A phenylalanine on a helix of the E3 ubiquitin-protein ligase RBBP6 offers its aromatic ring to an incoming binder, on a surface that also includes a loop carrying a proline and a pair of cysteines. RBBP6 is the target here, and the binder is a helical miniprotein of 85 residues. All structures and all effects on binding are computational judgments, drawn from how a structure predictor rates the interface, and none is measured.

Target sequence: GPLGSEDDPIPDELLCLICKDIMTDAVVIPCCGNSYCDECIRTALLESDEHTCPTCHQNDVSPDALIANKFLRQAVNNFKNETGYTKRLRKQ

Starting binder: NNPLIAIAKIIAAYVADSEEEYKKLLNEVRSKSEEEALEFLREKFKEIEDEEDREEFIKALEYMAKNMKGEAKENAKKLLKLISQ

Here is the predicted structure of the unmutated complex.
Amino acid sequence: GPLGSEDDPIPDELLCLICKDIMTDAVVIPCCGNSYCDECIRTALLESDEHTCPTCHQNDVSPDALIANKFLRQAVNNFKNETGYTKRLRKQ
Amino acid sequence: NNPLIAIAKIIAAYVADSEEEYKKLLNEVRSKSEEEALEFLREKFKEIEDEEDREEFIKALEYMAKNMKGEAKENAKKLLKLISQ
């Protein structure tokens, strides 16, 4: 059938820096203001002994400090609605 | 290197309605002196109309002031002082 998702590049601002796919439940980390999928950044912080931000390397960043990124969540929804994009099955 | 960029990114998560607005907010913070950027962000805080969002932003600043290091910590303290006035 008609496919709108394969050739619609995801804008860089909607990509999670961890999974490299469109953000799911986007959150902002307070140490540097970068955004990620909620689950991706929670996993990265909890797997680190010192709860280290994977981008700016600040320690002691609690998952409880993550903030919903309402702007990016809406932007992702708009992109999905306009292009039909579905997130790939990259998590194993 | 503007010490308020992390805070600007956090507040943009609440107030920006488009990628253009998001980038504009960050660029305004980058173009301002520290004092001007702090006042700009205080004004952006006032644009957060939802009480829960305001409380979450304040909690984020309090977390930064308590637990972060360097300029992120100092900037969070300064902004908390401004918005409490």

Each candidate is made from the best design so far, called the parent, and is compared with it. Changes are always in the binder.

## Candidate 1: position 68

True or false: with Met68 to Asp, the binder is predicted to bind less well than the parent. True, the prediction is weaker, and the parent stays. From a binder loop, Met68 lies against the target's Cys31 and Gln58, whereas Asp only grazes Cys31. A short, charged side chain probably cannot replace methionine's long, nonpolar reach.

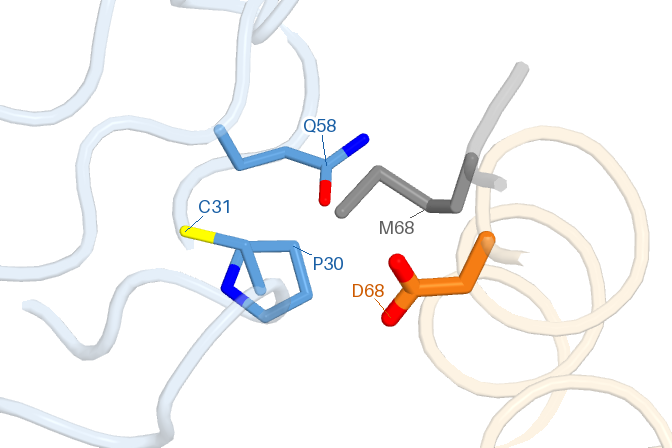
Met68 to Asp near the target's Pro30, Cys31 and Gln58, with the old side chain gray, the new one orange and target residues blue. In every panel, a dashed line is a polar contact in that particular model; a bond that most other predictions lack is treated as absent in the text.

## Candidate 2: positions 53 and 69

Is Asp53 to Tyr, together with Lys69 to His, likely to strengthen binding? No, the pair is probably neutral, and it is not kept. Asp53, in the binder's fourth helix, forms a salt bridge with the target's Lys70. Tyr still rests against that lysine but gives up the charge pairing, which suggests the bridge is replaceable. Binder position 69, in a loop, makes no lasting target contact as either Lys or His.

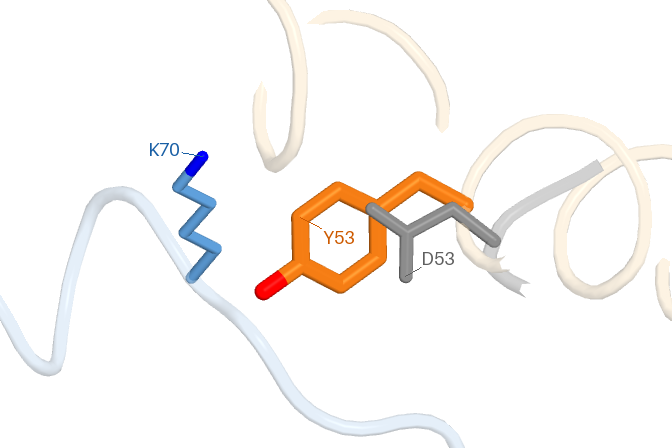
Asp53 to Tyr beside the target's Lys70.

## Candidate 3: position 10

Would Ile10 to Pro make the binder better? Probably not; it looks worse and is dropped. Ile10, in the first helix, makes hydrophobic contact with the target's Pro30 and Ile67. With proline, the binder cannot be placed reliably. Proline lacks the backbone NH that a helix needs, so it may distort the helix as well as remove that contact.

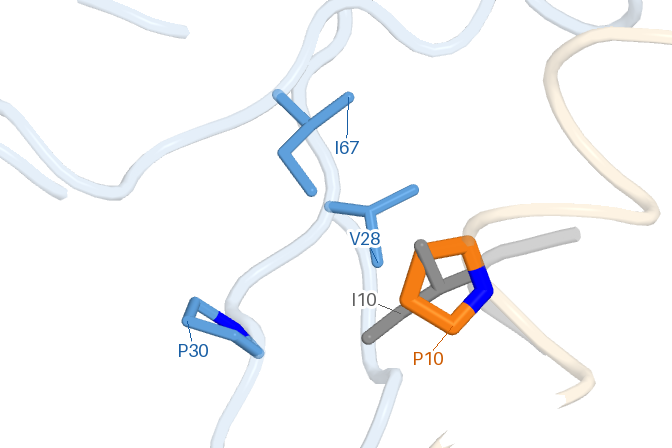
Ile10 to Pro near the target's Val28, Pro30 and Ile67.

## Candidate 4: positions 9 and 22

True or false: with Lys9 to Gly and Tyr22 to Phe, the binder is expected to fall short of the parent. True, predicted binding is far weaker, and the pair is discarded. In the parent, Lys9 of the first helix meets the target's Gly33, and Tyr22 of the second meets Phe71. The candidate has no trustworthy pose. Glycine may loosen its helix, and Phe lacks tyrosine's hydroxyl, but the two effects cannot be separated.

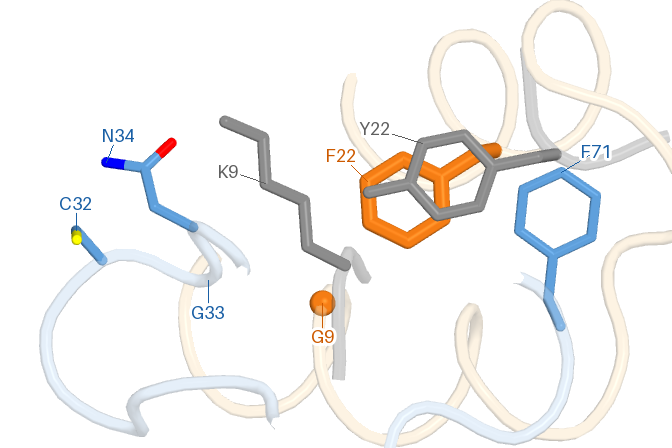
Lys9 to Gly and Tyr22 to Phe, with the target's Cys32, Gly33, Asn34 and Phe71.

## Candidate 5: position 6

Is Ala6 to Arg likely to strengthen binding? No, it probably weakens it, so Ala6 stays. This small side chain in the first helix sits against the target's Cys32. With Arg, the model finds no convincing arrangement, perhaps because there is too little room for a long side chain.

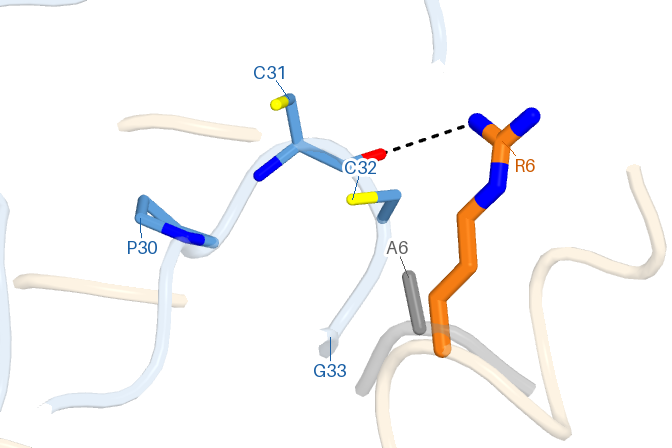
Ala6 to Arg near the target's Pro30, Cys31, Cys32 and Gly33.

## Candidate 6: positions 10 and 69

Would Ile10 to Pro, combined with Lys69 to Glu, make the binder better? Probably not; it looks worse, and neither change is kept. The placement is uncertain, so Ile10's contacts with the target's Pro30 and Ile67 have no clear replacement. The binder's Lys69 has no stable contact to lose, and proline alone already lowers the prediction, making it the likelier cause.

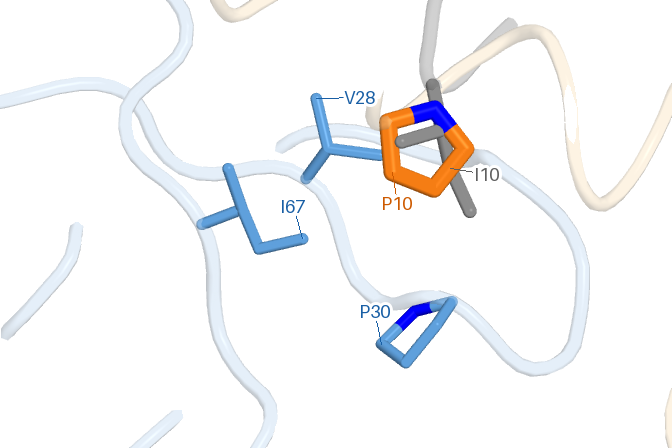
Ile10 to Pro, shown with the target's Val28, Pro30 and Ile67.

## Candidate 7: position 64

True or false: with Met64 to Arg, predicted binding drops below the parent's. False; it is predicted to be far stronger, and this candidate becomes the parent. Met64, in the fourth helix, simply leans on the target's Pro30. Arg keeps that contact and adds hydrogen bonds to the backbone of Pro30 and Cys31. The likely advantage is a long stem ending in a guanidinium group, which suits exposed backbone carbonyls.

Next door, the binder's Tyr63 gains the target's Cys31 and Val61 and a hydrogen bond to the Asn59 backbone, while leaving Ala65. The binder's Ala60 loses touch with the target's Ile67.

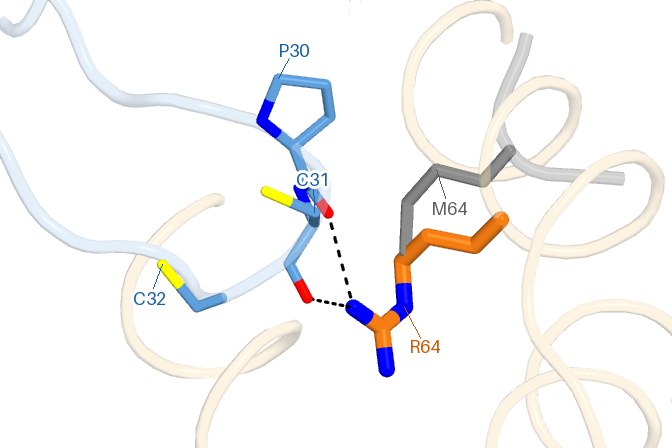
Met64 to Arg beside the target's Pro30, Cys31 and Cys32.

## Candidate 8: position 64

Is Arg64 to Phe likely to strengthen binding? No, it probably weakens it greatly, and Arg64 stays. The model no longer settles on a pose. A phenyl ring cannot donate arginine's hydrogen bonds to the target's Pro30 and Cys31 backbone, and its rigid bulk may also fit poorly.

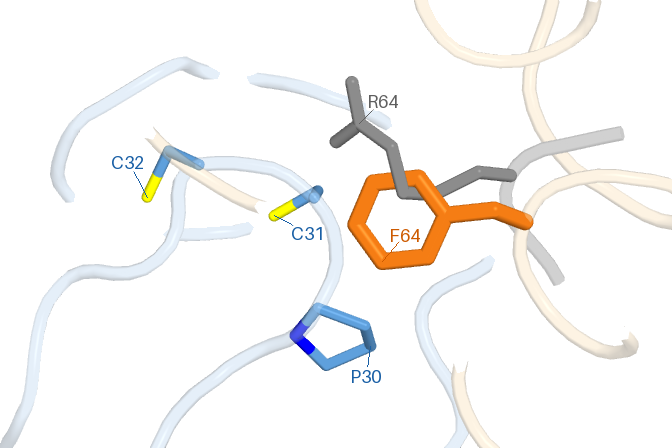
Arg64 to Phe beside the target's Pro30, Cys31 and Cys32.

## Candidate 9: positions 19 and 63

Would Glu19 to Trp, with Tyr63 to Asn, make the binder better? Probably not; it looks worse, and the parent stands. Glu19, in the second helix, lies against the target's like-charged Glu13. Trp removes that pairing and also reaches Leu14, Phe71 and Leu72. At position 63, however, Asn keeps only the target's Pro30, giving up Cys31, Val61 and the hydrogen bond to Asn59. That loss may outweigh any gain at 19, though neither change is tested alone.

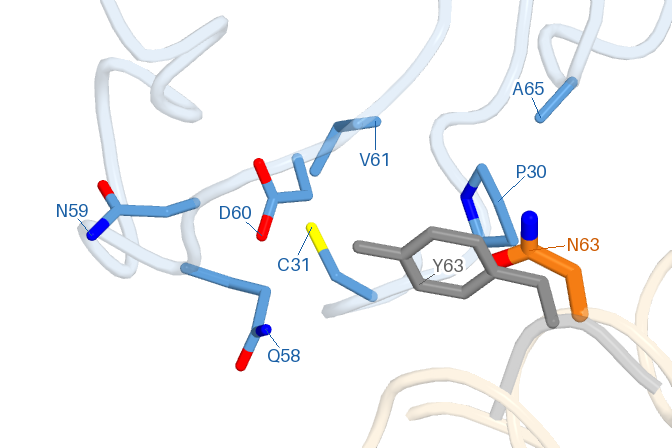
Tyr63 to Asn among the target's Pro30, Cys31, Asn59 and Val61.

## Candidate 10: position 64

True or false: with Arg64 to Ser, the binder is modelled as binding less well than the parent. True, predicted binding weakens, and the change is dropped. Ser only brushes the target's Pro30 and Ala65 and seems too short to make arginine's backbone hydrogen bonds. The binder also shifts: its Tyr63 leaves the target's Pro30, Cys31 and Asn59 for Asp64 and Ala65, and its Tyr14 meets Lys70. Arg64 thus appears to help fix the binder's position.

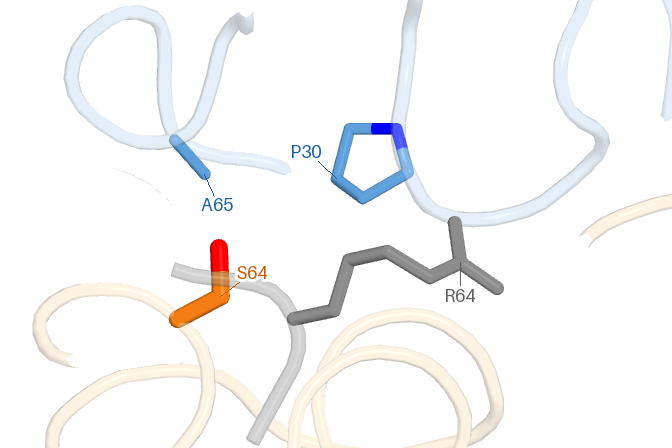
Arg64 to Ser near the target's Pro30 and Ala65, with the old binder superimposed on the new pose.

## Candidate 11: positions 13 and 22

Is Ala13 to Glu, along with Tyr22 to Phe, likely to strengthen binding? No, it probably weakens it sharply, and the pair is set aside. The binder's Ala13, in the first helix, nestles against the target's Asn69 and makes backbone-to-backbone hydrogen bonds with Lys70 and Phe71. Glu still touches Asn69, but those bonds vanish, while Phe22 keeps tyrosine's contact with Phe71.

The binder's Tyr14 also loses the target's Ile67, Ala16 loses Phe71, and Tyr63 loses its bond to Asn59. The larger glutamate may push the backbones apart, although Phe22 could share the blame.

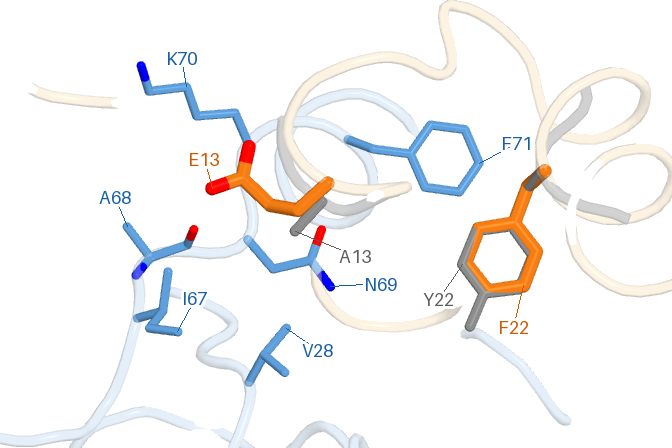
Ala13 to Glu and Tyr22 to Phe, with the target's Ile67, Asn69, Lys70 and Phe71.

## Candidate 12: positions 13 and 63

Would Ala13 to Glu, with Tyr63 to Thr, make the binder better? Probably not; it looks far worse and is discarded. No dependable pose emerges. Glu may crowd the close approach to the target's Asn69, Lys70 and Phe71, while Thr lacks the ring that spans Pro30, Cys31 and Val61. Either or both could be responsible.

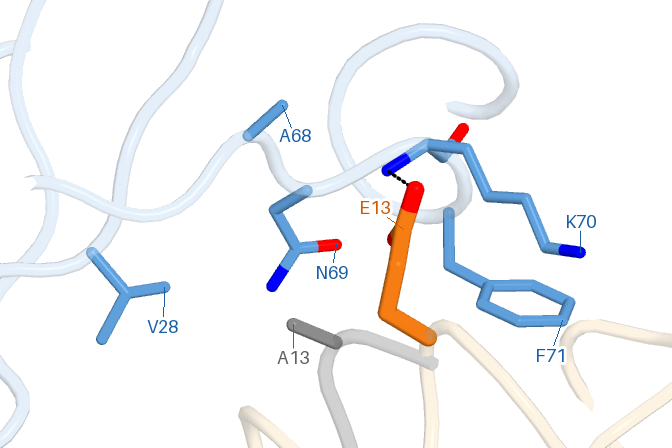
Ala13 to Glu near the target's Asn69, Lys70 and Phe71.

## Candidate 13: position 68

True or false: with Met68 to Phe, the binder is expected to bind less well than the parent. True, and the predicted loss is large, so Met68 stays. Phe touches the same target residues, Cys31 and Gln58, so the contacts do not explain the result. Since Asp also fares worse, methionine's mix of length, flexibility and nonpolar character may be what suits this spot.

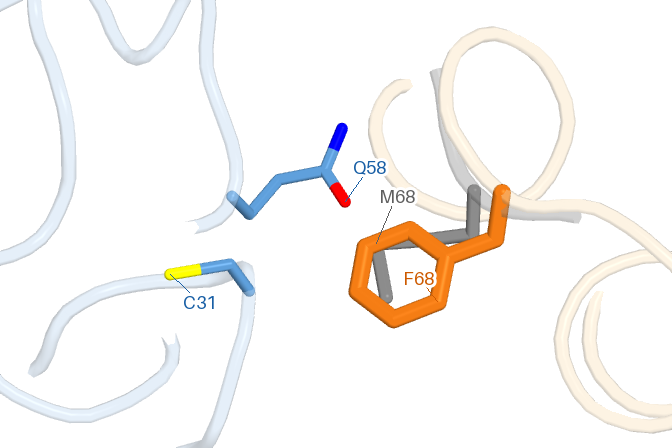
Met68 to Phe beside the target's Cys31 and Gln58.

## Candidate 14: position 6

Is Ala6 to Met likely to strengthen binding? No, it probably weakens it a great deal, and it is not kept. Met touches the target's Cys32 just as Ala does, leaving no lost contact to account for the drop. With both charged Arg and nonpolar Met faring worse, size is a plausible common cause.

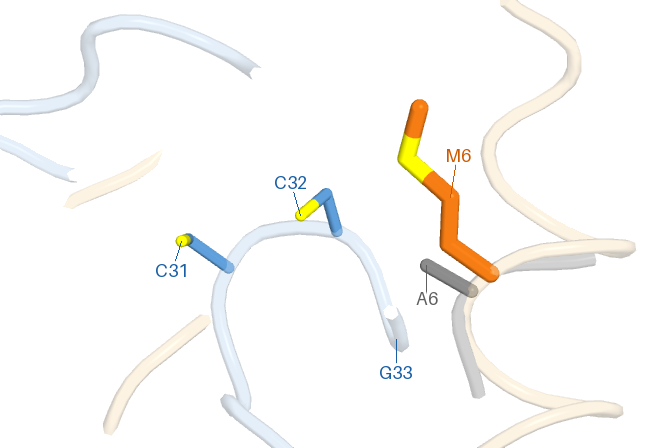
Ala6 to Met near the target's Cys31, Cys32 and Gly33.

## Candidate 15: position 19

Would Glu19 to Leu make the binder better? Probably, yes, and this candidate becomes the parent. Leu removes the negative charge beside the target's Glu13, still touches that residue, and extends to Pro11, Leu14 and Phe71. Less repulsion and more hydrophobic contact probably both help. Trp reaches much the same patch in candidate 9, where the accompanying change may mask a benefit.

Elsewhere, the binder's Lys9 gains a hydrogen bond to the target's Asn34, and its Tyr22 and Lys23 meet the target's Glu13. In exchange, binder Ala13 loses its backbone bond to Lys70, Tyr14 its contact with Ile67, and Tyr63 its bond to Asn59.

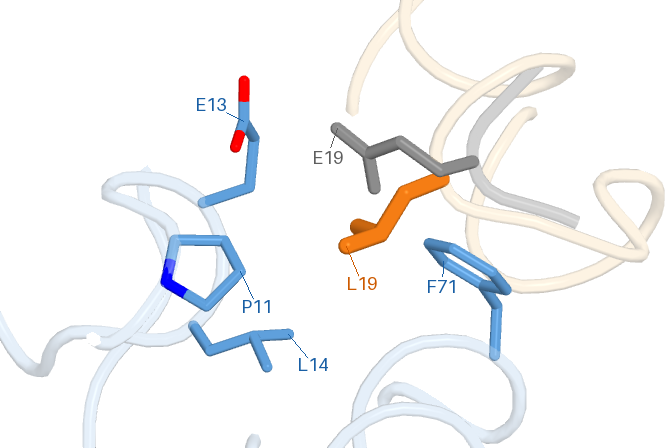
Glu19 to Leu among the target's Pro11, Glu13, Leu14 and Phe71.

## Candidate 16: positions 22 and 64

True or false: with Tyr22 to Met and Arg64 to Ala, predicted binding falls below the parent's. True, it is computed to be far weaker, and the parent stands. Met22 keeps tyrosine's contacts with the target's Glu13 and Phe71. Ala64 has no lasting hold on the target, so the bonds to Pro30 and Cys31 disappear, though the binder's Ala60 regains Ile67. Given the other replacements of Arg64, its loss is the likelier cause.

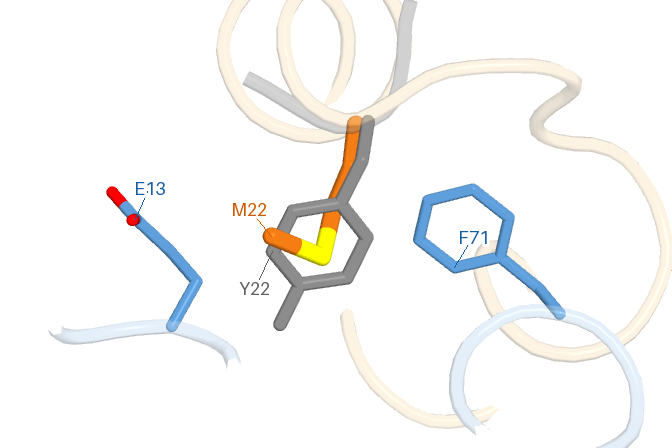
Tyr22 to Met beside the target's Glu13 and Phe71.

## Candidate 17: positions 22 and 63

Is Tyr22 to Arg, together with Tyr63 to Trp, likely to strengthen binding? Yes, likely, and both changes pass into the new parent. Tyr63 by now touches only the target's Pro30 and Cys31, while the broader Trp also covers Val61 and Ala65. Arg22 keeps Phe71 but leaves the target's Glu13, as does the binder's Lys23, and Asp53 rests against Lys70 again. Wider nonpolar coverage at 63 is a plausible reason, but neither change can take the credit alone.

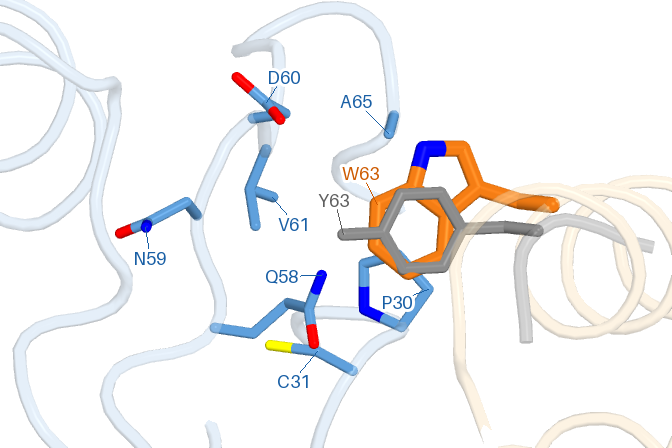
Tyr63 to Trp among the target's Pro30, Cys31, Val61 and Ala65.

## Candidate 18: position 9

Would Lys9 to Ala make the binder better? Probably not; it looks about the same, so Lys9 stays. Ala keeps the contact with the target's Gly33 and loses the hydrogen bond to Asn34, which therefore seems to add little. Unlike the glycine of candidate 4, alanine favors a helix and retains a methyl group for contact.

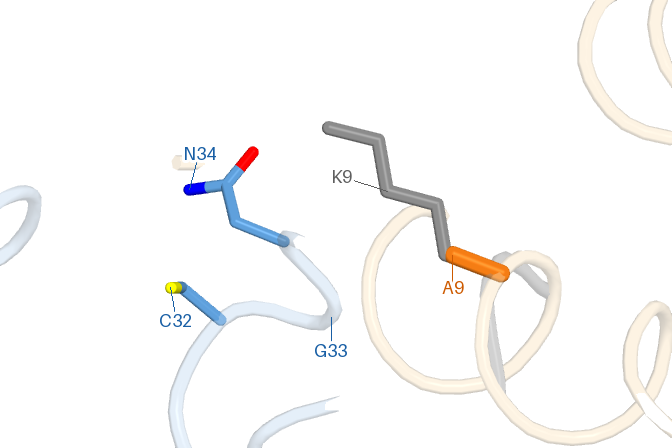
Lys9 to Ala near the target's Cys32, Gly33 and Asn34.

## What the target wants

The best design overall is candidate 17, carrying Glu19 to Leu, Tyr22 to Arg, Tyr63 to Trp and Met64 to Arg. Its interface is modelled with confidence, and it is predicted to bind far better than the starting design.

Final binder: NNPLIAIAKIIAAYVADSLEERKKLLNEVRSKSEEEALEFLREKFKEIEDEEDREEFIKALEWRAKNMKGEAKENAKKLLKLISQ

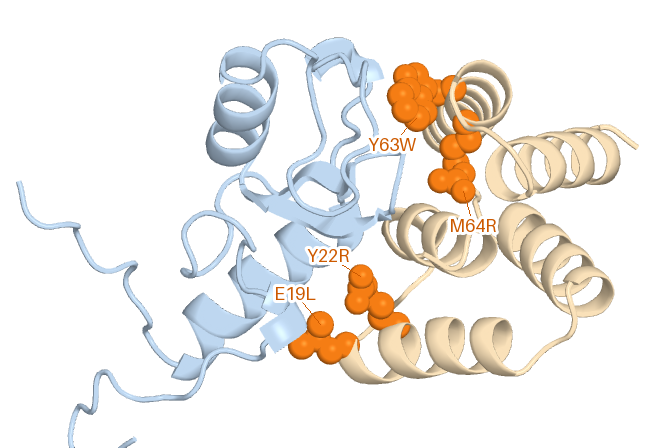
The whole final complex, with the target pale blue, the binder pale orange and the side chains that differ from the start as orange spheres.

Around the target's Pro30 and Cys31, the predictions favor Arg at binder position 64 for its hydrogen bonds to the backbone, flexible Met at 68, and Ile at 10. They also point to a large aromatic at 63, though that position is only ever changed alongside another. Around the target's Phe71 and Leu14, they favor nonpolar Leu at 19 over an acid facing the target's Glu13. Alanine appears to suit the close approaches, at 6 against Cys32 and, less certainly, at 13, where the binder's backbone bonds to that of Phe71.

Positions 9 and 53 look more tolerant, and the preference at 22 remains unresolved. The predictions argue against proline at 10, long side chains at 6, glutamate at 13, Asp or Phe at 68, small residues at 63, and trading away Arg64.